# Tuning a minibinder against the PpiC domain of SurA

On the PpiC domain of the chaperone SurA from *Burkholderia lata* lies a mostly helical surface where lysines, glutamines and asparagines mix with a small nonpolar patch of alanine and leucine. A 90-residue minibinder covers it with its first and fourth helices. Every structure and binding effect described here is a computed prediction, not a measurement.

Target sequence: QQDLRFQHIFIKAPTNAPQADIEAAQKKADALLQQAKSGADFEKLAKNNSEANDAKKGGDLGFKAPSALPADVVDAASKLRPGQVNPTLIRVPDGFEIVRLVD

Starting binder: NFMKEIEALDDIIVDIKDAIDDGDYAKARKILNSKEAAKQVKKLKELKKSNEELVKKTPAGSPEAEEYEPKVDIAAIHLANHEKLEKLLQ

Computed backbone of the complex, before any changes:
Amino acid sequence: QQDLRFQHIFIKAPTNAPQADIEAAQKKADALLQQAKSGADFEKLAKNNSEANDAKKGGDLGFKAPSALPADVVDAASKLRPGQVNPTLIRVPDGFEIVRLVD
Amino acid sequence: NFMKEIEALDDIIVDIKDAIDDGDYAKARKILNSKEAAKQVKKLKELKKSNEELVKKTPAGSPEAEEYEPKVDIAAIHLANHEKLEKLLQ
Repeated sequence: QQDLRFQHIFIKAPTNAPQADIEAAQKKADALLQQAKSGADFEKLAKNNSEANDAKKGGDLGFKAPSALPADVVDAASKLRPGQVNPTLIRVPDGFEIVRLVD
Repeated sequence: NFMKEIEALDDIIVDIKDAIDDGDYAKARKILNSKEAAKQVKKLKELKKSNEELVKKTPAGSPEAEEYEPKVDIAAIHLANHEKLEKLLQ
């Protein structure tokens, strides 16, 4: 398989955080996912909301080897068509991921 | 419509953040304090309140409630993003 190129929005929810904080983070991530799936500008959503270092780049991580990404993100991305937003949140150890495969 | 008003505030927030990234805090404060920004913040507060009232009047779990509840959450996110910029640029 070729390297993946995608955009993402990351919402932090550490495993040791209070449950209420995890639930708030999930609620925020769900609302952002709905906006992304409705055709909102993914780059603006990432710039304004993502807690990842690439937020200023619109969530673009460039091309990444699959081994450099969480397994659940790689699995979800492998099922997307170019331009598609993953229909569900991806729970990773440090938070929630919203993923879009780049055109 | 609702998403149009959300997008309008997002455009303003991006413009403020771009000005901050350029180190132009005077421009960032001017955009933050503009009539356009105040109008969009007021509009989203009104939309959030109106959808909160619709949620109260609608049976939980109904298709109607599933339309209104996300709009409350979405509006709250963007209003909070604006509030963070207000605190940053004091």

Each design adds one mutation to the current lead, the best-scoring binder so far.

## I13M

Ile13, on the binder's first helix, rests against the target's Asn48. With methionine there, the design scores about level with the current lead, and isoleucine stays.

Met13 also meets Asn48, so either side chain seems adequate. Elsewhere, binder Val14 picks up target Lys47, while binder Asp21 loses its salt bridge to target Lys56.

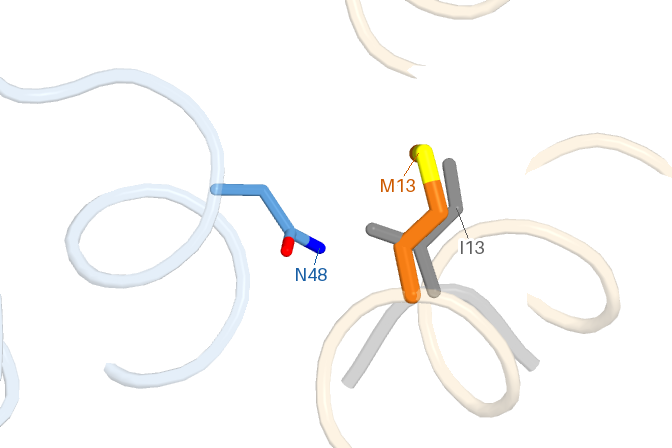
I13M beside target Asn48, with the old side chain in gray, the new one in orange and the target's residue in blue. Throughout, dashed lines are the polar contacts of just the one model drawn; the text counts only contacts that most of the models share.

## L88I

Leu88, late in the binder's fourth helix, has no lasting contact with the target. Swapping it for isoleucine leaves the score essentially unchanged, and the mutation is set aside. Ile88 doesn't engage the target either, which probably explains the indifference.

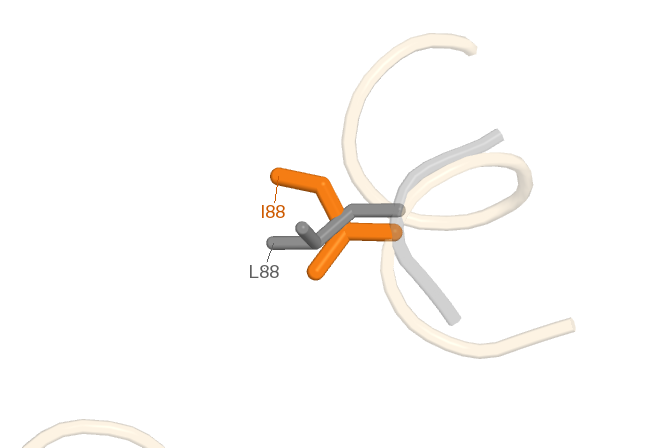
L88I, with no target residue near enough to draw.

## D21P

Proline replaces Asp21, the first-helix residue that pairs with target Lys56. This design scores below the current lead.

Pro21 holds no contact with the target. Because I13M sheds the same salt bridge at no apparent cost, proline's poor fit in a helix may be the larger problem.

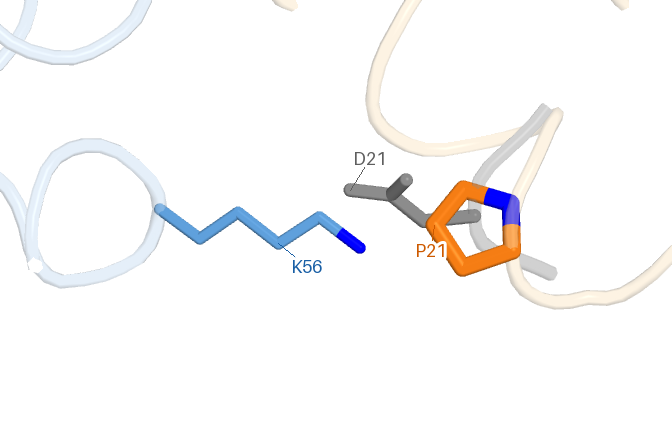
D21P and target Lys56.

## I77Q

On the binder's fourth helix, Ile77 lies against target Lys28 and Leu32. Changing it to glutamine drops the score far below the current lead's.

The binder can no longer be placed reliably on the target. A plausible reading is that a polar amide is ill suited to a spot lined by leucine and the hydrocarbon stem of a lysine.

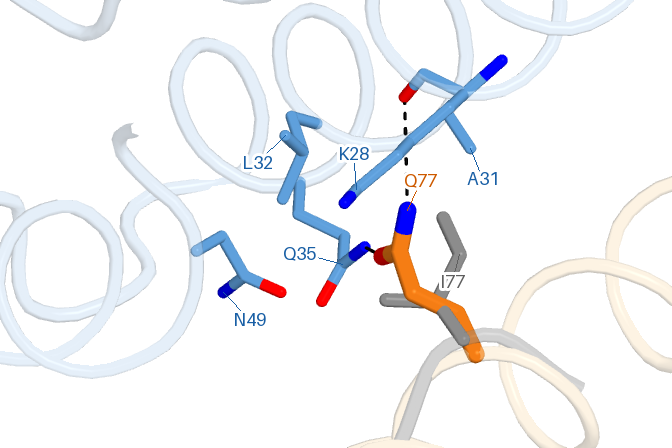
I77Q among target Lys28, Ala31, Leu32, Gln35 and Asn49.

## D10P

Binder Asp10, midway along the first helix, hydrogen-bonds to target Asn48. The proline variant scores far below the current lead.

No dependable bound arrangement emerges. Proline removes the hydrogen-bonding side chain and tends to kink helices, and either effect could be responsible.

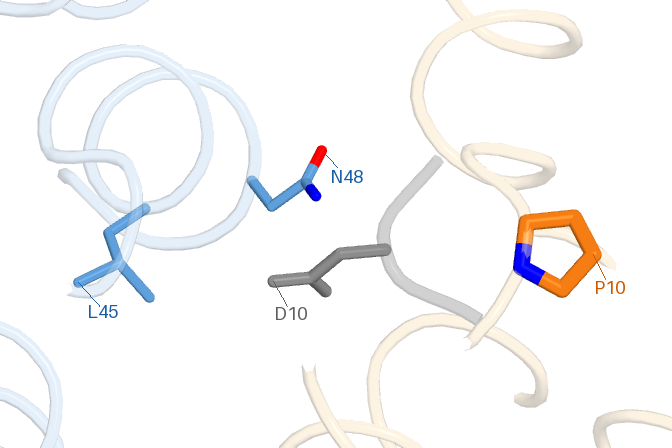
D10P laid onto the earlier design's pose, with target Leu45 and Asn48.

## P70M

Pro70, in the binder's fourth helix, touches target Gln34. With methionine in its place, the design scores above the current lead and takes over.

Met70 keeps Gln34 and also reaches target Ala31. The longer, flexible side chain likely covers more nonpolar surface, and removing a proline may also steady the helix.

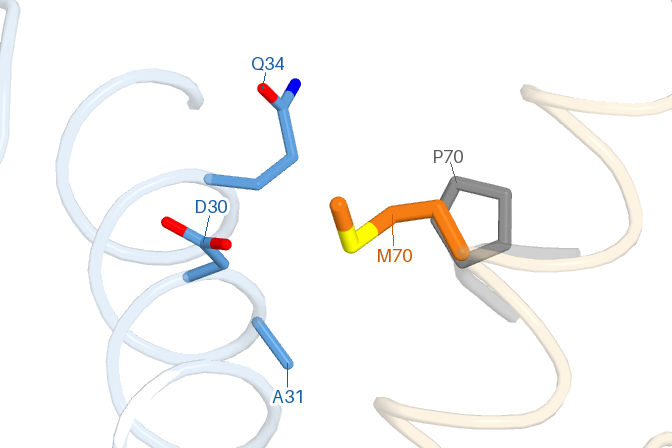
P70M near target Asp30, Ala31 and Gln34.

## I77V

Valine trims one carbon from binder Ile77, which contacts target Lys28 and Leu32. The score is about the same as the current lead's, so Ile77 remains.

Val77 retains Lys28 but falls short of Leu32. Set beside the glutamine result, this suggests that nonpolar character matters more here than reach.

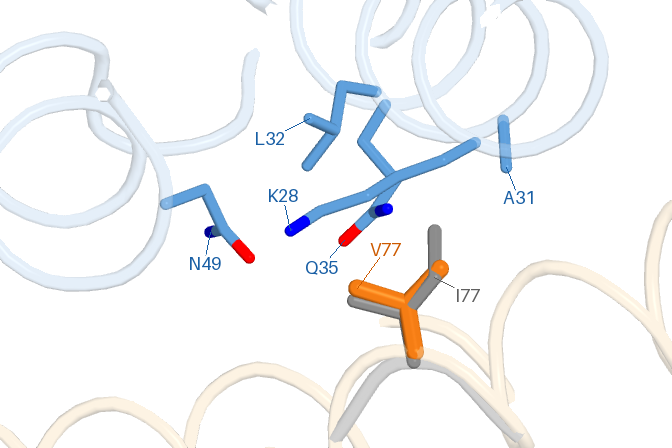
I77V among target Lys28, Ala31, Leu32, Gln35 and Asn49.

## D73W

Asp73, on the binder's fourth helix, leans on target Lys27 and forms a salt bridge with it. Tryptophan here scores far below the current lead.

Trp73 still touches Lys27, without the charge pairing, and binder Ile77 slips off target Leu32. The bulky ring may keep the helix from settling against the target.

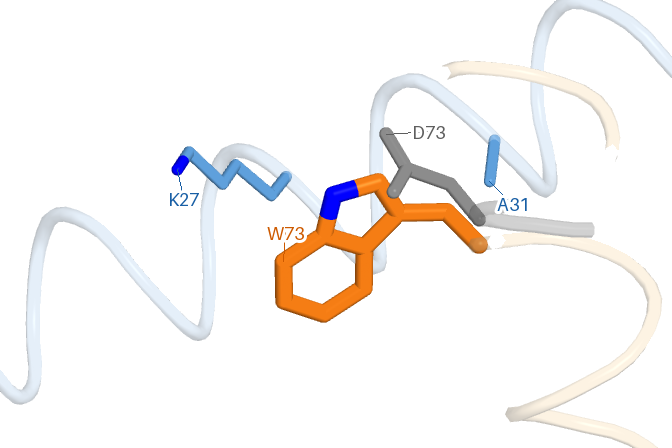
D73W with target Lys27 and Ala31.

## E7K

This mutation reverses the charge of Glu7, a first-helix residue that only grazes target Ala40 and Asp41. The result scores below the current lead.

Lys7 sits close to target Lys44, so repulsion between the positive charges is the likely cost.

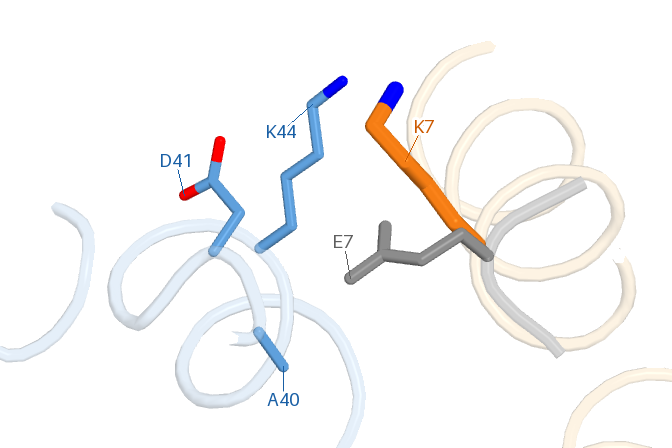
E7K near target Ala40, Asp41 and Lys44.

## M70F

Binder Met70 spans target Ala31 and Gln34. Replacing it with phenylalanine puts the score below the current lead's.

Phe70 contacts only Gln34. The rigid ring apparently cannot follow methionine's path to Ala31, so being nonpolar seems insufficient.

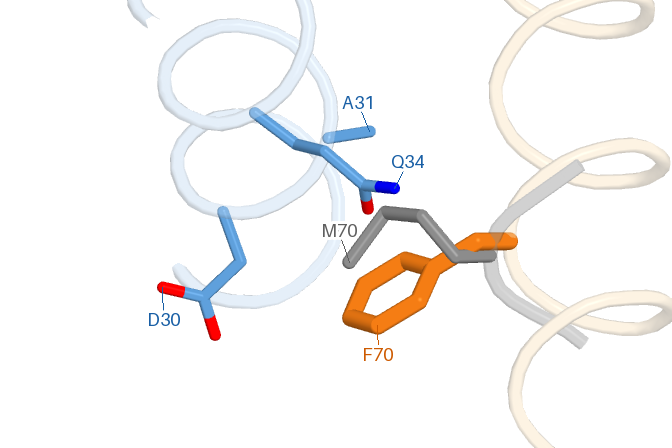
M70F beside target Asp30, Ala31 and Gln34.

## D73Q

Neutral glutamine replaces binder Asp73, the salt-bridge partner of target Lys27. The design roughly ties with the current lead and is not carried forward.

Gln73 leaves Lys27 and settles against target Ala31. Either the salt bridge contributes little or the new contact makes up for it. Loss of charge alone is therefore unlikely to explain the tryptophan result.

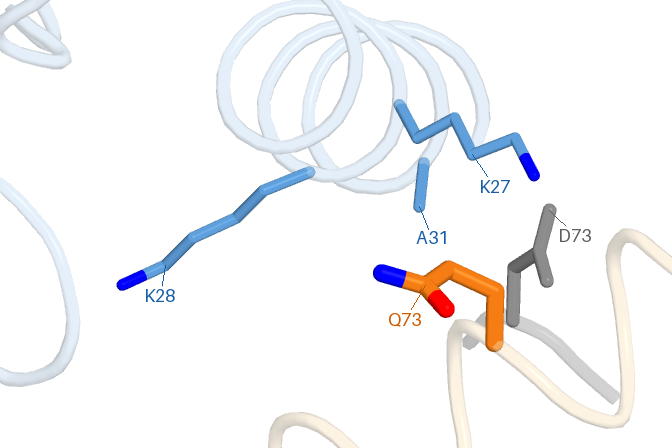
D73Q with target Lys27, Lys28 and Ala31.

## N81Q

Asn81, on the binder's fourth helix, hydrogen-bonds to target Asn49. Glutamine, the same amide on a longer stem, scores far below the current lead.

Gln81 still bonds to Asn49 and also presses against target Asn48, so the contacts don't explain the drop. The extra length may strain a close fit.

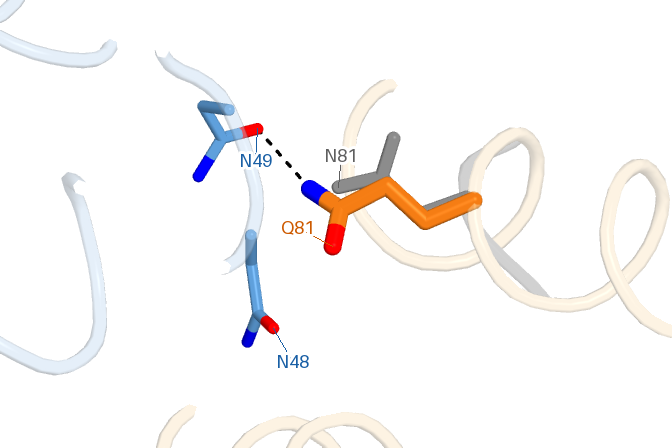
N81Q beside target Asn48 and Asn49.

## A8K

Ala8, on the binder's first helix, makes no persistent contact with the target. A lysine there scores on a par with the current lead, which stays in place.

Lys8 doesn't engage the target either. The contrast with E7K suggests that the cost of a positive charge depends on where it points.

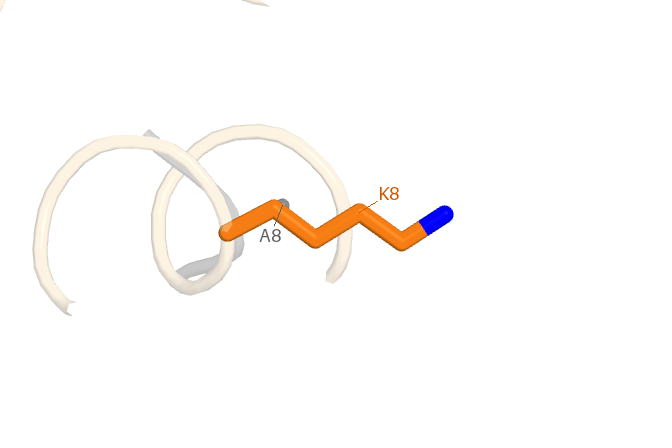
A8K, with no target residue within drawing range.

## M70L

Leucine takes the place of binder Met70, which lies across target Ala31 and Gln34. The score hardly moves, and methionine is kept.

Leu70 reaches both residues, although binder Ile74 loses touch with Ala31. Leucine appears able to do methionine's job.

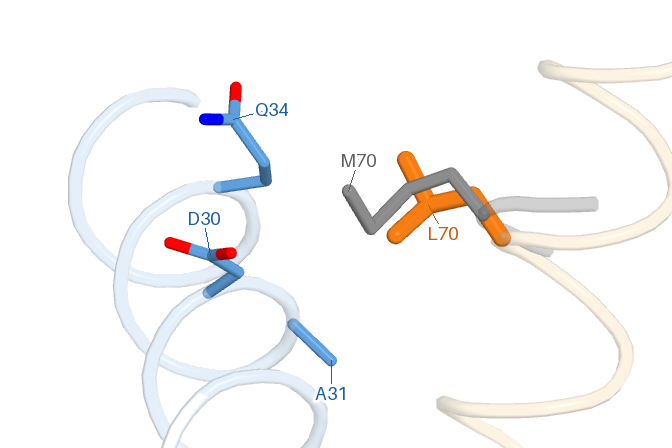
M70L near target Asp30, Ala31 and Gln34.

## D73T

Binder Asp73, with its charge pairing to target Lys27, now becomes threonine. This design scores above the current lead and replaces it.

Thr73 gives up the salt bridge but touches both Lys27 and Ala31, whereas aspartate, glutamine and tryptophan each reach only one or the other. A compact side chain spanning the pair seems to fit best. Binder Ile77 loses target Leu32, as it does with D73W, so that loss is unlikely to explain tryptophan's poor showing.

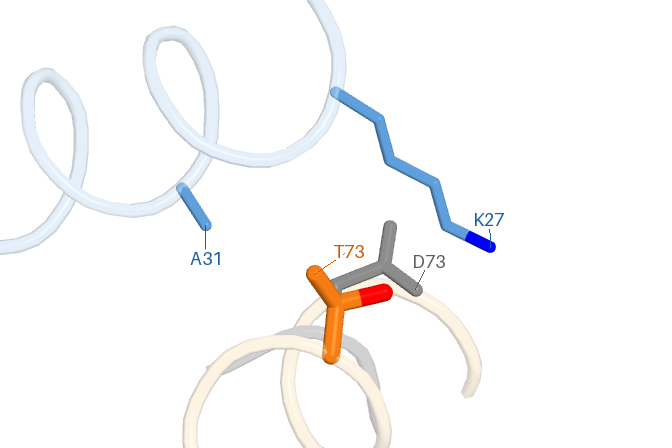
D73T with target Lys27 and Ala31.

## M70L again

Binder Met70, still against target Ala31 and Gln34, changes to leucine, this time with Thr73 one helical turn away. The design scores about even with the current lead, so Met70 stays.

Leu70 preserves both contacts, again suggesting that the two side chains are interchangeable here.

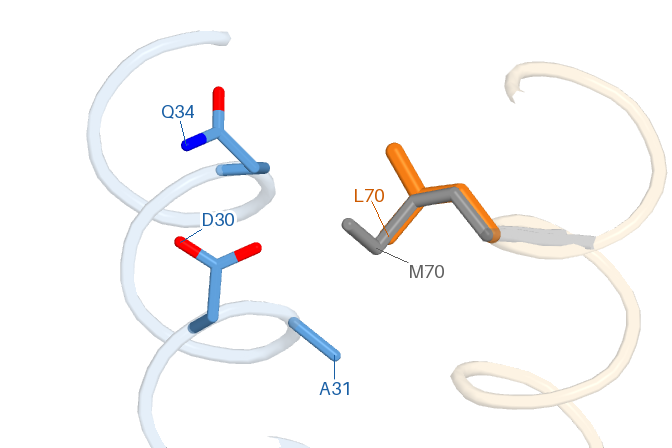
M70L beside target Asp30, Ala31 and Gln34.

## What this surface wants from a binder

The best design overall is P70M/D73T. It scores far above the starting binder, and its interface is predicted with confidence.

Final binder: NFMKEIEALDDIIVDIKDAIDDGDYAKARKILNSKEAAKQVKKLKELKKSNEELVKKTPAGSPEAEEYEMKVTIAAIHLANHEKLEKLLQ

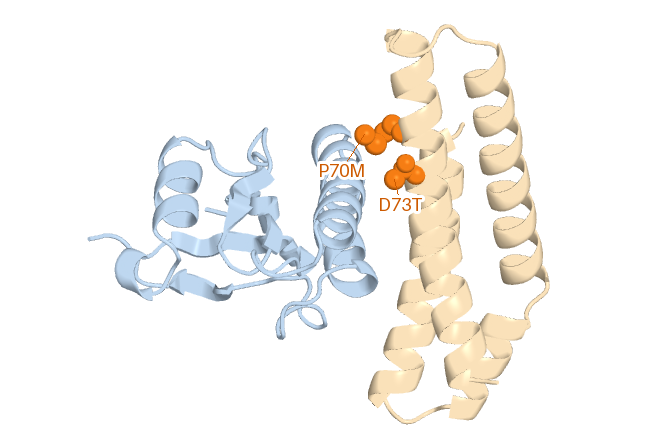
The final complex, with the target in pale blue, the binder in pale orange and the side chains changed by P70M/D73T as orange spheres.

Along the binder's fourth helix, the predictions favor close coverage of target Ala31 and its neighbors. That means methionine or leucine at position 70, a compact threonine at 73, and nonpolar isoleucine or valine at 77. At 81, facing target Asn49, asparagine is strongly preferred to glutamine.

On the first helix, the predictions favor keeping Asp10 against target Asn48, with isoleucine or methionine at 13. The modelled interface also includes binder Asp11 and Val14 at target Lys44, binder Lys17 at the backbone of target Lys47, and binder Met3, Ile74 and His78 around target Gln35. No design varies these, so their importance is untested.

The changes to avoid, for the sake of predicted binding, are proline at binder position 10 or 21, aromatic bulk at 70 or 73, glutamine at 77 or 81, and a positive charge at 7, next to target Lys44.